# Designing a minibinder against acyl carrier protein

Let's begin with a serine, sitting at the start of a helix between an aspartate and an isoleucine. In our target, acyl carrier protein from Gammaproteobacteria, this is the residue that normally bears the phosphopantetheine arm.

Here is the target: MTEQEEKILSQIREILVELFELDEEAIVPEAKLYEDLDIDSIDAVDLLIDLKKTIDVDISSEKFNEVRTVQDVITAFAELSAEAK

And here is our starting binder, 79 residues in three helices: RRRRRRSRRRRIRERIRRMKRKFLRVYRKILRLLGREGESFDEIRRMFAFARRHFRSDDDVDAFLRRAQQILLDLLAQA

This is the structural model for those sequences.
């Protein structure tokens, strides 16, 4: 995992703990958003809003609909951050 | 059989009620980002009232959840 991806994971953890009161220990890259963390499709939009503010990238709804795990979110935002440079 | 149907209907209606609460919270959050905080929620309330009256299965609610998400994503794209 790259330094950038580790930073994004840290940001995801902060957001998920604040929004949904999740245990930090459960927020690992392989965790499935719905099945493991109880984050449904509406909750996912709430996460997206906070990530866009924090990371300052624009992710399409089509790309965001493809994410299923914490790692998928990390990968999507890492790619978008790299392209914005 | 009758108990099972009644329990399923109650669970489905509660699922939709929880969904409505979450939806409105996120919808208002997006409207704040857009500077549109004064908008009416009547269409949203009618949409959830219809769902509560007519949807009887998890499959119905799952399809509705995908539509609800798309509405929020479309609105967020304006920000």
């Amino acid at each position: 995992m790259t330094e950038q991806e580790e930073k994004i994971l840290s940001q995801i953890r902060e957001i998920l703990v604040e929004l949904f009161e999740l245990d930090e220990e459960a927020i690992v890259p392989e965790a499935k958003l719905y099945e493991d963390l109880d984050i449904d499709s509406i909750d996912a939009v709430d996460l997206l809003i906070d990530l866009k503010k924090t990371i300052d990238v624009d992710i399409s709804s089509e790309k965001f609909n493809e994410v299923r795990t914490v790692q998928d979110v990390i990968t999507a935002f890492a790619e978008l951050s790299a392209e914005a440079k | 059989r009758r108990r099972r149907r009644r329990s399923r209907r109650r669970r489905i209606r509660e699922r939709i009620r929880r969904m409505k609460r979450k939806f409105l919270r996120v919808y208002r959050k997006i409207l704040r980002l857009l500077g549109r905080e004064g908008e009416s929620f009547d269409e949203i309330r009618r949409m959830f009232a219809f769902a509560r009256r007519h949807f009887r299965s998890d499959d119905d609610v799952d399809a509705f959840l995908r539509r609800a998400q798309q509405i929020l994503l479309d609105l967020l794209a304006q920000a």

Every structure and outcome here is computed, with no binding measurement behind it. Each round makes substitutions in the best binder so far, which we'll call the baseline.

## The facing sides of helices 1 and 3

Round 1 makes Lys22→His, Lys29→Asn and Leu72→Trp. Binder Lys22 forms salt bridges with target Asp40 and Asp43, binder Lys29 with target Asp46 and Asp50, and the leucine rests on target Ile42 and Val45. In the model, these substitutions render the binder far less sticky toward the target. No reliable pose emerges. Lost charge and added bulk are both plausible causes.

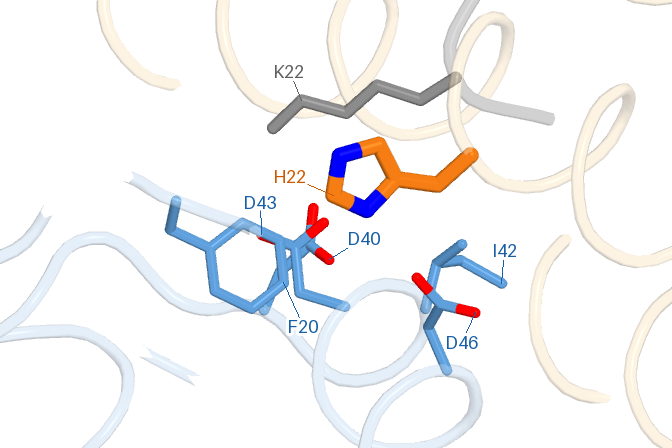
Lys22→His, with the old side chain gray, the new one orange, and target residues including Asp40, Ile42 and Asp43 blue. Each close-up shows one of several predicted models, with close polar atoms joined by dashes; the text follows the consensus of the predictions, so the two can differ.

Round 2 tries Arg18→Ile, Val26→Ile and Asp59→Glu. Only the valine touches the target, at Val45 and Asp46. What happens to predicted binding is that it stays put, and so does the baseline. The isoleucine at 26 also reaches target Ile42, so an extra methylene appears to fit without helping.

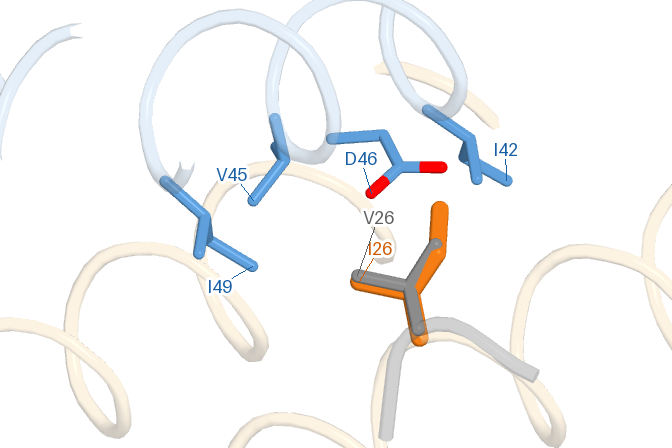
Val26→Ile beside target Ile42, Val45, Asp46 and Ile49.

Round 3 brings Val26→Trp, Gln70→His and Leu72→Thr. The valine and leucine share target Val45, while the glutamine grazes target Ser61 and Asn65. Modelled binding afterward is far worse than the baseline's, with no dependable pose. Tryptophan may crowd the interface, and threonine may cover its hydrophobic center poorly.

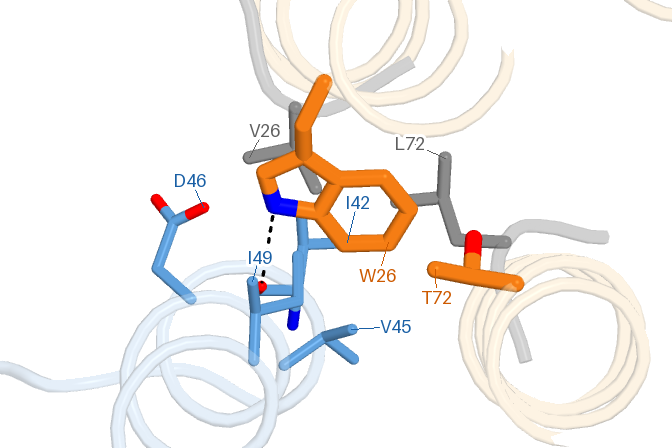
Val26→Trp and Leu72→Thr near target Ile42, Val45, Asp46 and Ile49.

Round 4 changes residues with no lasting target contact: Phe50→Arg in helix 2, Arg67→Gln in helix 3 and Ala79→Val at the tail. Predicted affinity stays about the same, and we keep the baseline. The replacements find no steady partners either.

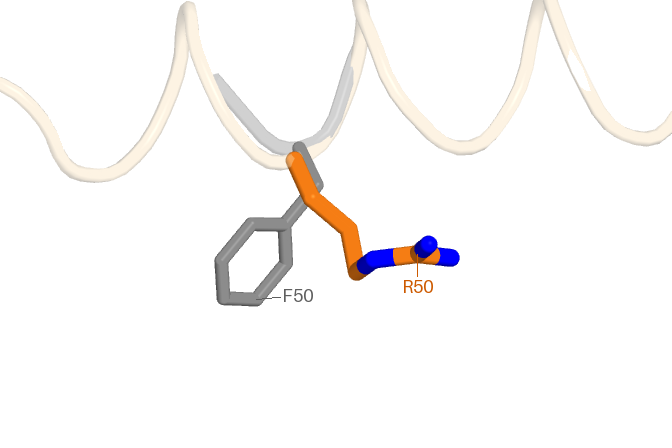
Phe50→Arg, with no target residue close enough to draw.

## Along the target helix, from Ser41 to Lys53

Round 5 combines Arg6→Met, Leu33→Met and Leu65→Gln. The arginine has no steady partner, binder Leu33 brushes target Ile49 and Lys53, and binder Leu65 lies against target Ser41 and Ile42. Under these substitutions the computed interaction is undisturbed, so none is kept. Binder Met33 settles on target Ile49, and the glutamine hydrogen-bonds to target Ser41, but binder Met19 and Phe23 slip from target Ile42. Gains and losses may cancel.

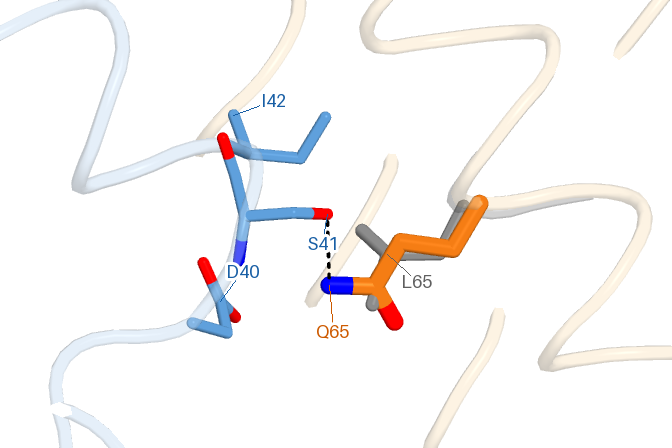
Leu65→Gln beside target Asp40, Ser41 and Ile42.

Round 6 makes Phe23→Leu, Lys29→Glu and Leu76→Phe. The phenylalanine touches target Ile42, the lysine pairs with target Asp46 and Asp50, and the leucine meets target Leu48 and Ile49. The prediction is a much less sticky binder. The glutamate pairs with target Lys53 instead, and the new ring also reaches target Lys52. I suspect the cost lies in putting an acid beside aspartates, though this round cannot isolate that.

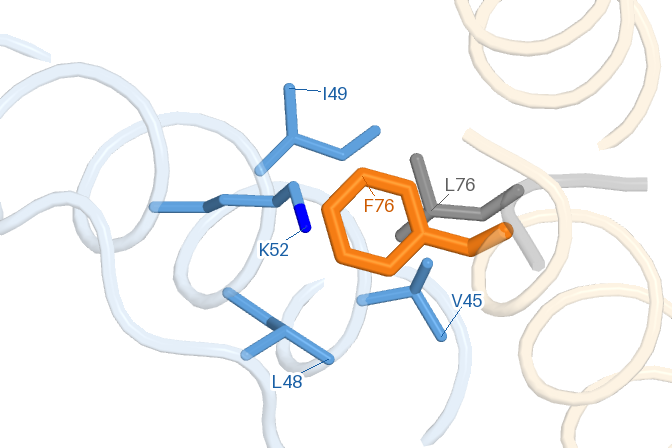
Leu76→Phe among target Val45, Leu48, Ile49 and Lys52.

Round 7 tries Leu33→Gln, Leu65→Gln and Ile71→Met. The first leucine skims target Ile49 and Lys53, the second covers target Ser41 and Ile42, and the isoleucine has no stable contact. What happens to predicted binding? It goes up, and this becomes our baseline. Binder Gln65 hydrogen-bonds to target Ser41 and still touches target Ile42, while binder Met19 and Phe23 again loosen. An amide suits this polar rim, but round 5 had it too, so the other substitutions may matter in ways their unchanged contacts don't reveal.

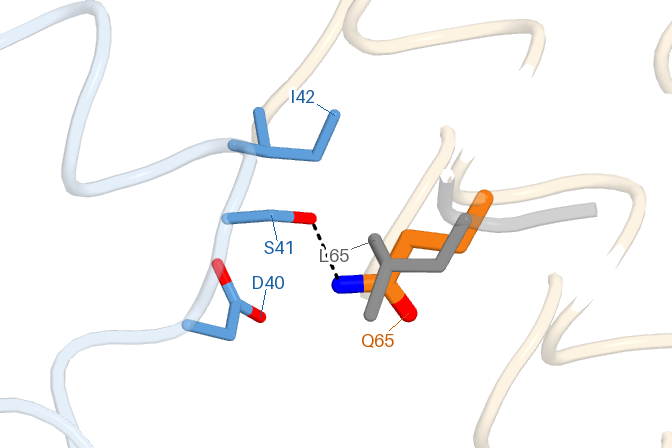
Leu65→Gln with target Asp40, Ser41 and Ile42.

Round 8 brings Phe55→Leu, Asp60→Glu and Ala68→Gln. Only the alanine reaches the target, lightly, at Ile42. Computed binding is on par with the baseline, which stands. Binder Gln68 remains marginal, and binder Gln65 moves its hydrogen bond from target Ser41 to Asp40, suggesting that either partner will serve.

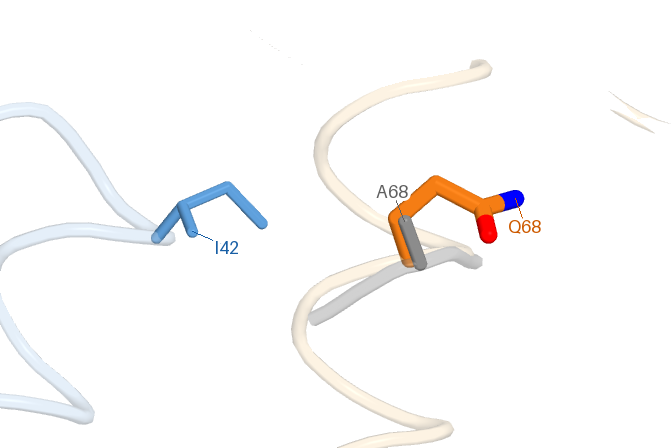
Ala68→Gln near target Ile42.

## The hydrophobic center and its acidic border

Round 9 makes Lys29→Glu, Gln70→Ser and Leu72→Phe. The lysine bridges to target Asp46 and Asp50, the glutamine skirts target Ser61 and Asn65, and the leucine spans target Ile42 and Val45. Predicted affinity goes down sharply. Those salt bridges vanish, the phenylalanine holds only target Val45, and binder Leu73 loses that valine. Charge repulsion and an ill-fitting ring could both contribute.

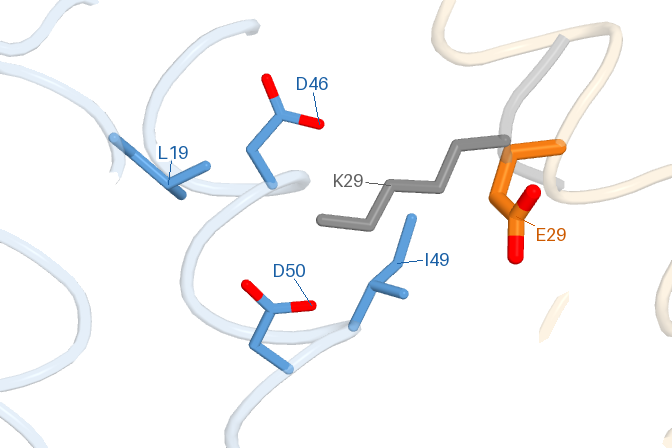
Lys29→Glu beside target Leu19, Asp46, Ile49 and Asp50.

Round 10 tests Val26→Lys, Gln70→Asn and Leu73→His. The valine sits on target Val45 and Asp46, the leucine on target Val45 and Ser61, and the glutamine is peripheral. Due to these substitutions, the modelled interaction is severely undermined. No pose is trustworthy, perhaps because polar side chains make poor neighbors for target Val45.

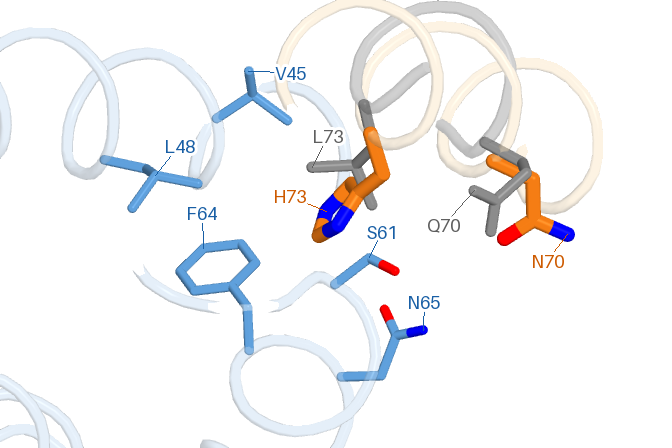
Leu73→His and Gln70→Asn near target Val45, Ser61, Phe64 and Asn65.

Round 11 combines Met19→Phe, Lys22→Tyr and Gln69→Thr. The methionine grazes target Ile42, the lysine pairs with target Asp40 and Asp43, and the glutamine hydrogen-bonds to the backbone of target Ser41. The binder comes out far less sticky in the calculation, with no convincing placement. Tyrosine lacks the charge, and threonine is probably too short to reach that backbone.

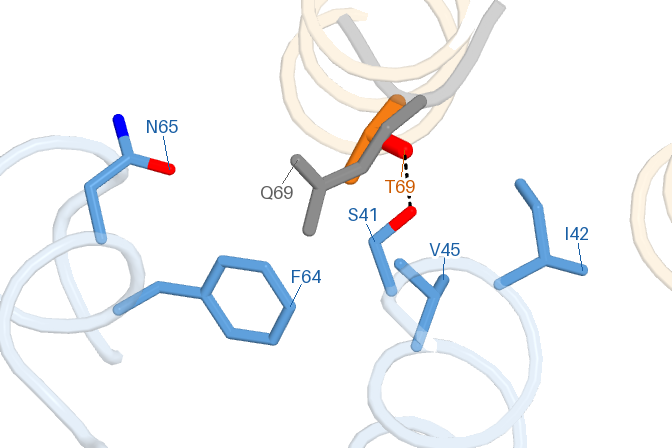
Gln69→Thr near target Ser41, Ile42 and Val45.

Round 12 makes Arg17→Ala, Arg32→Val and Gln78→Arg, all at positions without steady target contacts. Predicted binding stays put, and the baseline holds. The new residues remain unengaged, which suggests that where a positive charge sits matters more than a small change in the total.

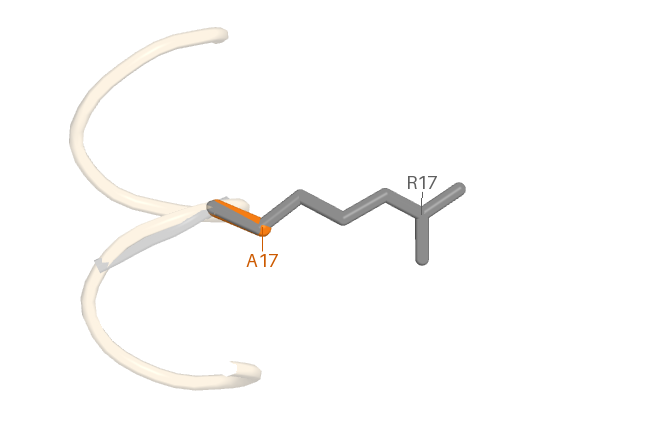
Arg17→Ala, with no target residue within drawing range.

Round 13 tries Lys29→Glu, Ile30→Met and Leu72→Val. The lysine pairs with target Asp46 and Asp50, the isoleucine leans on target Ile49, and the leucine on target Ile42 and Val45. Expected binding is much worse than the baseline's, and the pose is uncertain. Glutamate again accompanies a large loss, although a shorter side chain at 72 could also leave a gap.

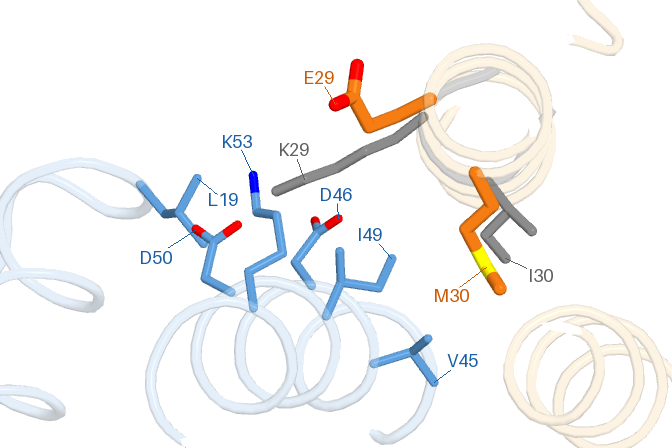
Lys29→Glu and Ile30→Met near target Asp46, Ile49, Asp50 and Lys53.

## The Lys52 edge and the surrounding face

Round 14 brings Gln33→Met, Glu37→Pro and Ala68→Gln. The glutamine brushes target Ile49 and Lys53, the glutamate sits unengaged in a loop, and the alanine skims target Ile42. Predicted affinity goes up, and we carry all three forward.

Binder Met33 now lies against target Lys52 and Lys53, whose long hydrocarbon stems can suit a methionine. On binder helix 3, Leu73 gains target Phe64, Leu76 gains target Ile59, and Asp74 hydrogen-bonds to target Ser61. Meanwhile, binder Lys29 releases target Asp50, and binder Gln65 loses its bond to target Ser41. Broader packing may explain the gain, perhaps with proline stiffening the loop. But binder Met33 and Gln68 have each appeared in neutral rounds, and no substitution earns sole credit.

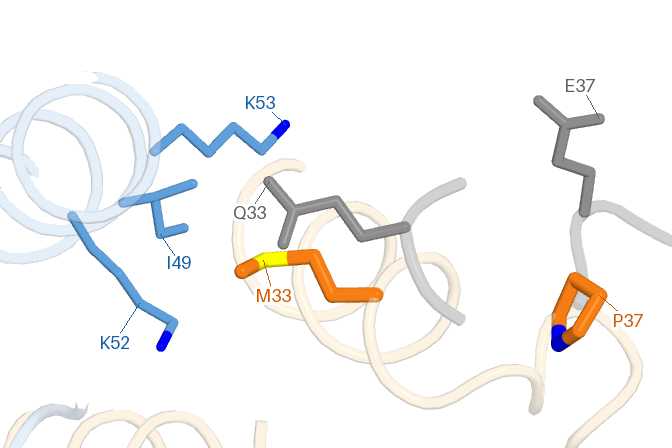
Gln33→Met and Glu37→Pro with target Ile49, Lys52 and Lys53.

Round 15 makes Arg3→Phe, Lys20→Gln and Asp60→Glu, none at a steady contact. With these substitutions, the computed interaction is undermined. Binder Met33 leaves target Lys52 and Lys53, and binder Asp74 loses target Ser61, although binder Gln65 regains target Ser41. The replacements have no steady contacts themselves, so the cause of this shift is unclear.

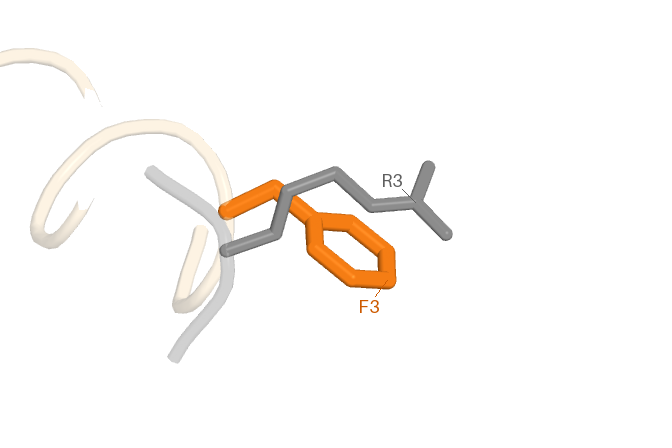
Arg3→Phe, with the old binder laid onto the new pose and no target residue near enough to draw.

Round 16 tests Met19→Leu, Lys22→Arg and Leu76→Ala. The methionine just reaches target Ile42, the lysine bridges to target Asp40 and Asp43, and the leucine nestles among target Ile49, Lys52 and Ile59. These changes render the modelled binder far less sticky. Notice that the arginine keeps those bridges and adds target Asp38. Yet the alanine retains only target Ile49, and packing thins at binder Lys29, Met33 and Leu72. Extra salt bridges apparently cannot repay the lost hydrophobic contact.

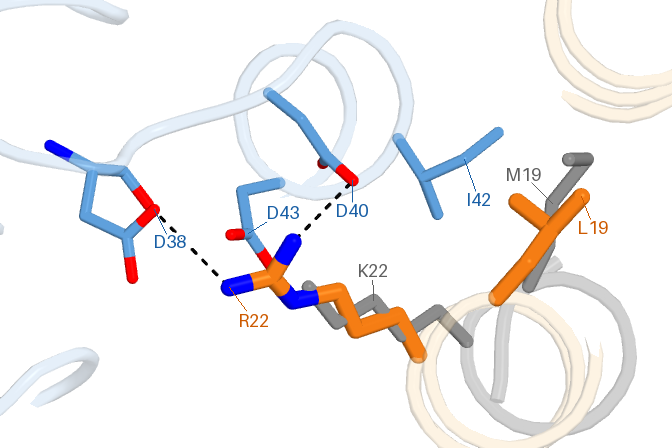
Lys22→Arg and Met19→Leu beside target Asp38, Asp40, Ile42 and Asp43.

Round 17 combines Gln69→Tyr, Leu72→Tyr and Ala79→Asp. The glutamine holds the backbone of target Ser41, the leucine covers target Ile42 and Val45, and the alanine grazes target Lys52. What happens to predicted binding is that it falls steeply. No credible pose remains, possibly because the rings cannot fit where the helices meet.

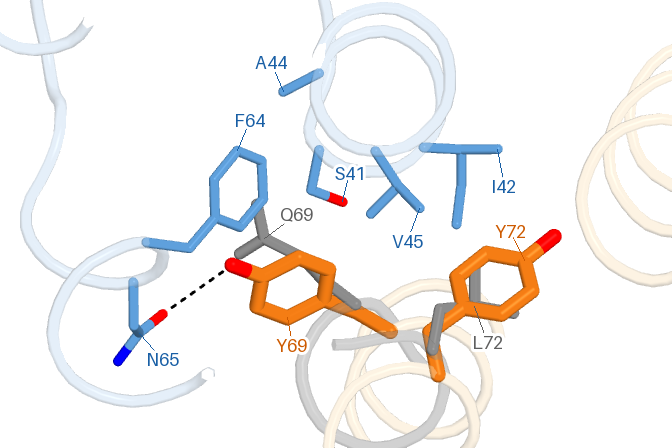
Gln69→Tyr and Leu72→Tyr near target Ser41, Ile42, Val45 and Phe64.

Round 18 makes Met33→Ile, Leu72→Tyr and Ala77→His. The methionine lines target Lys52 and Lys53, the leucine meets target Ile42 and Val45, and the alanine brushes target Ile59 and Ser61. Computed binding is far below the baseline's, again without a reliable pose. The recurring tyrosine is a natural suspect, though its companions may contribute.

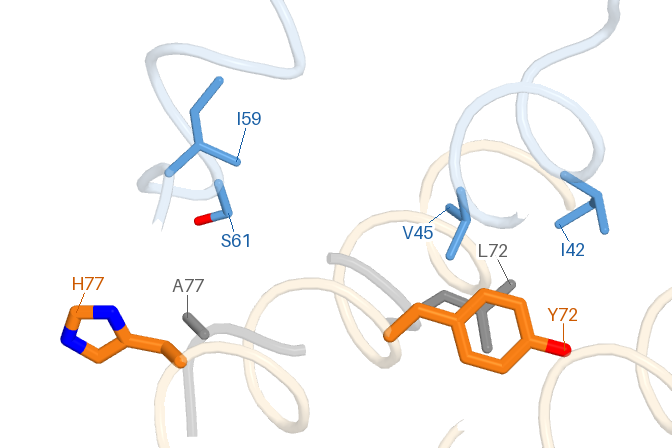
Leu72→Tyr and Ala77→His near target Ile42, Val45, Ile59 and Ser61.

Round 19 tries Arg6→Met, Arg32→Pro and Ala79→Val. Neither arginine has a steady partner, and the alanine only skims target Lys52. Predicted affinity stays about the same, so the baseline remains. The valine rests on that lysine, binder Lys29 regains target Asp50, and binder Gln65 regains target Ser41. The contacts don't explain why this brings no benefit.

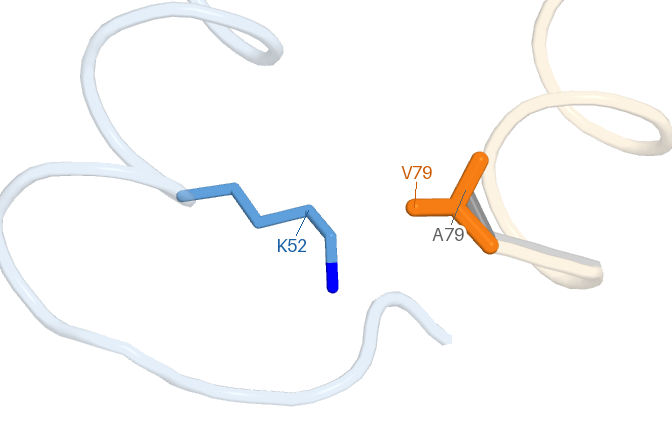
Ala79→Val beside target Lys52.

## The whole interface

The best design is the one from round 14, predicted to bind far better than the start, with a confidently modelled interface. Relative to the start, it carries Leu33→Met, Glu37→Pro, Leu65→Gln, Ala68→Gln and Ile71→Met.

Its sequence is: RRRRRRSRRRRIRERIRRMKRKFLRVYRKILRMLGRPGESFDEIRRMFAFARRHFRSDDDVDAFQRRQQQMLLDLLAQA

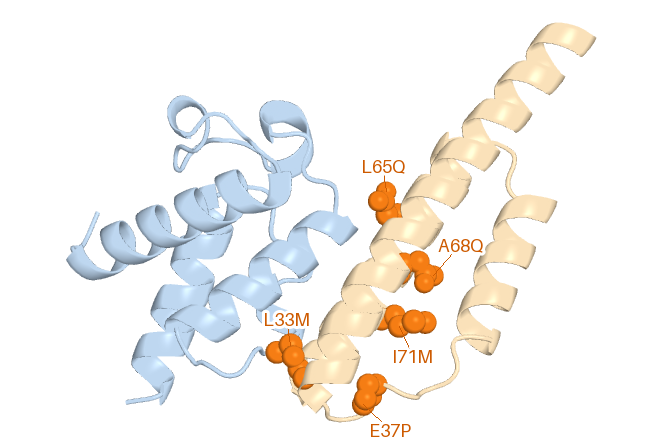
The final complex, with the target pale blue, the binder pale orange, and side chains that differ from the start as orange spheres.

So what does this target want? Substitutions always came in groups, so these are inferences. The predictions favor an aliphatic center: binder Val26 (or isoleucine), Ile30, Leu72, Leu73 and Leu76, covering target Ile42, Val45, Ile49, Ile59 and Phe64. Beside it, they favor positive side chains at binder 22 and 29, facing target Asp40, Asp43 and Asp46. Around the rim, they favor glutamines at binder 65 and 69 for target Asp40 and Ser41, binder Asp74 for target Ser61, and binder Met33 along target Lys52 and Lys53.

They argue against removing or reversing those positive charges, putting tryptophan or lysine at binder 26, replacing binder Gln69, or shrinking binder Leu76 to alanine. And they favor leaving binder Leu72 alone, since every variant that changes it, to something larger or smaller, is predicted to bind far worse.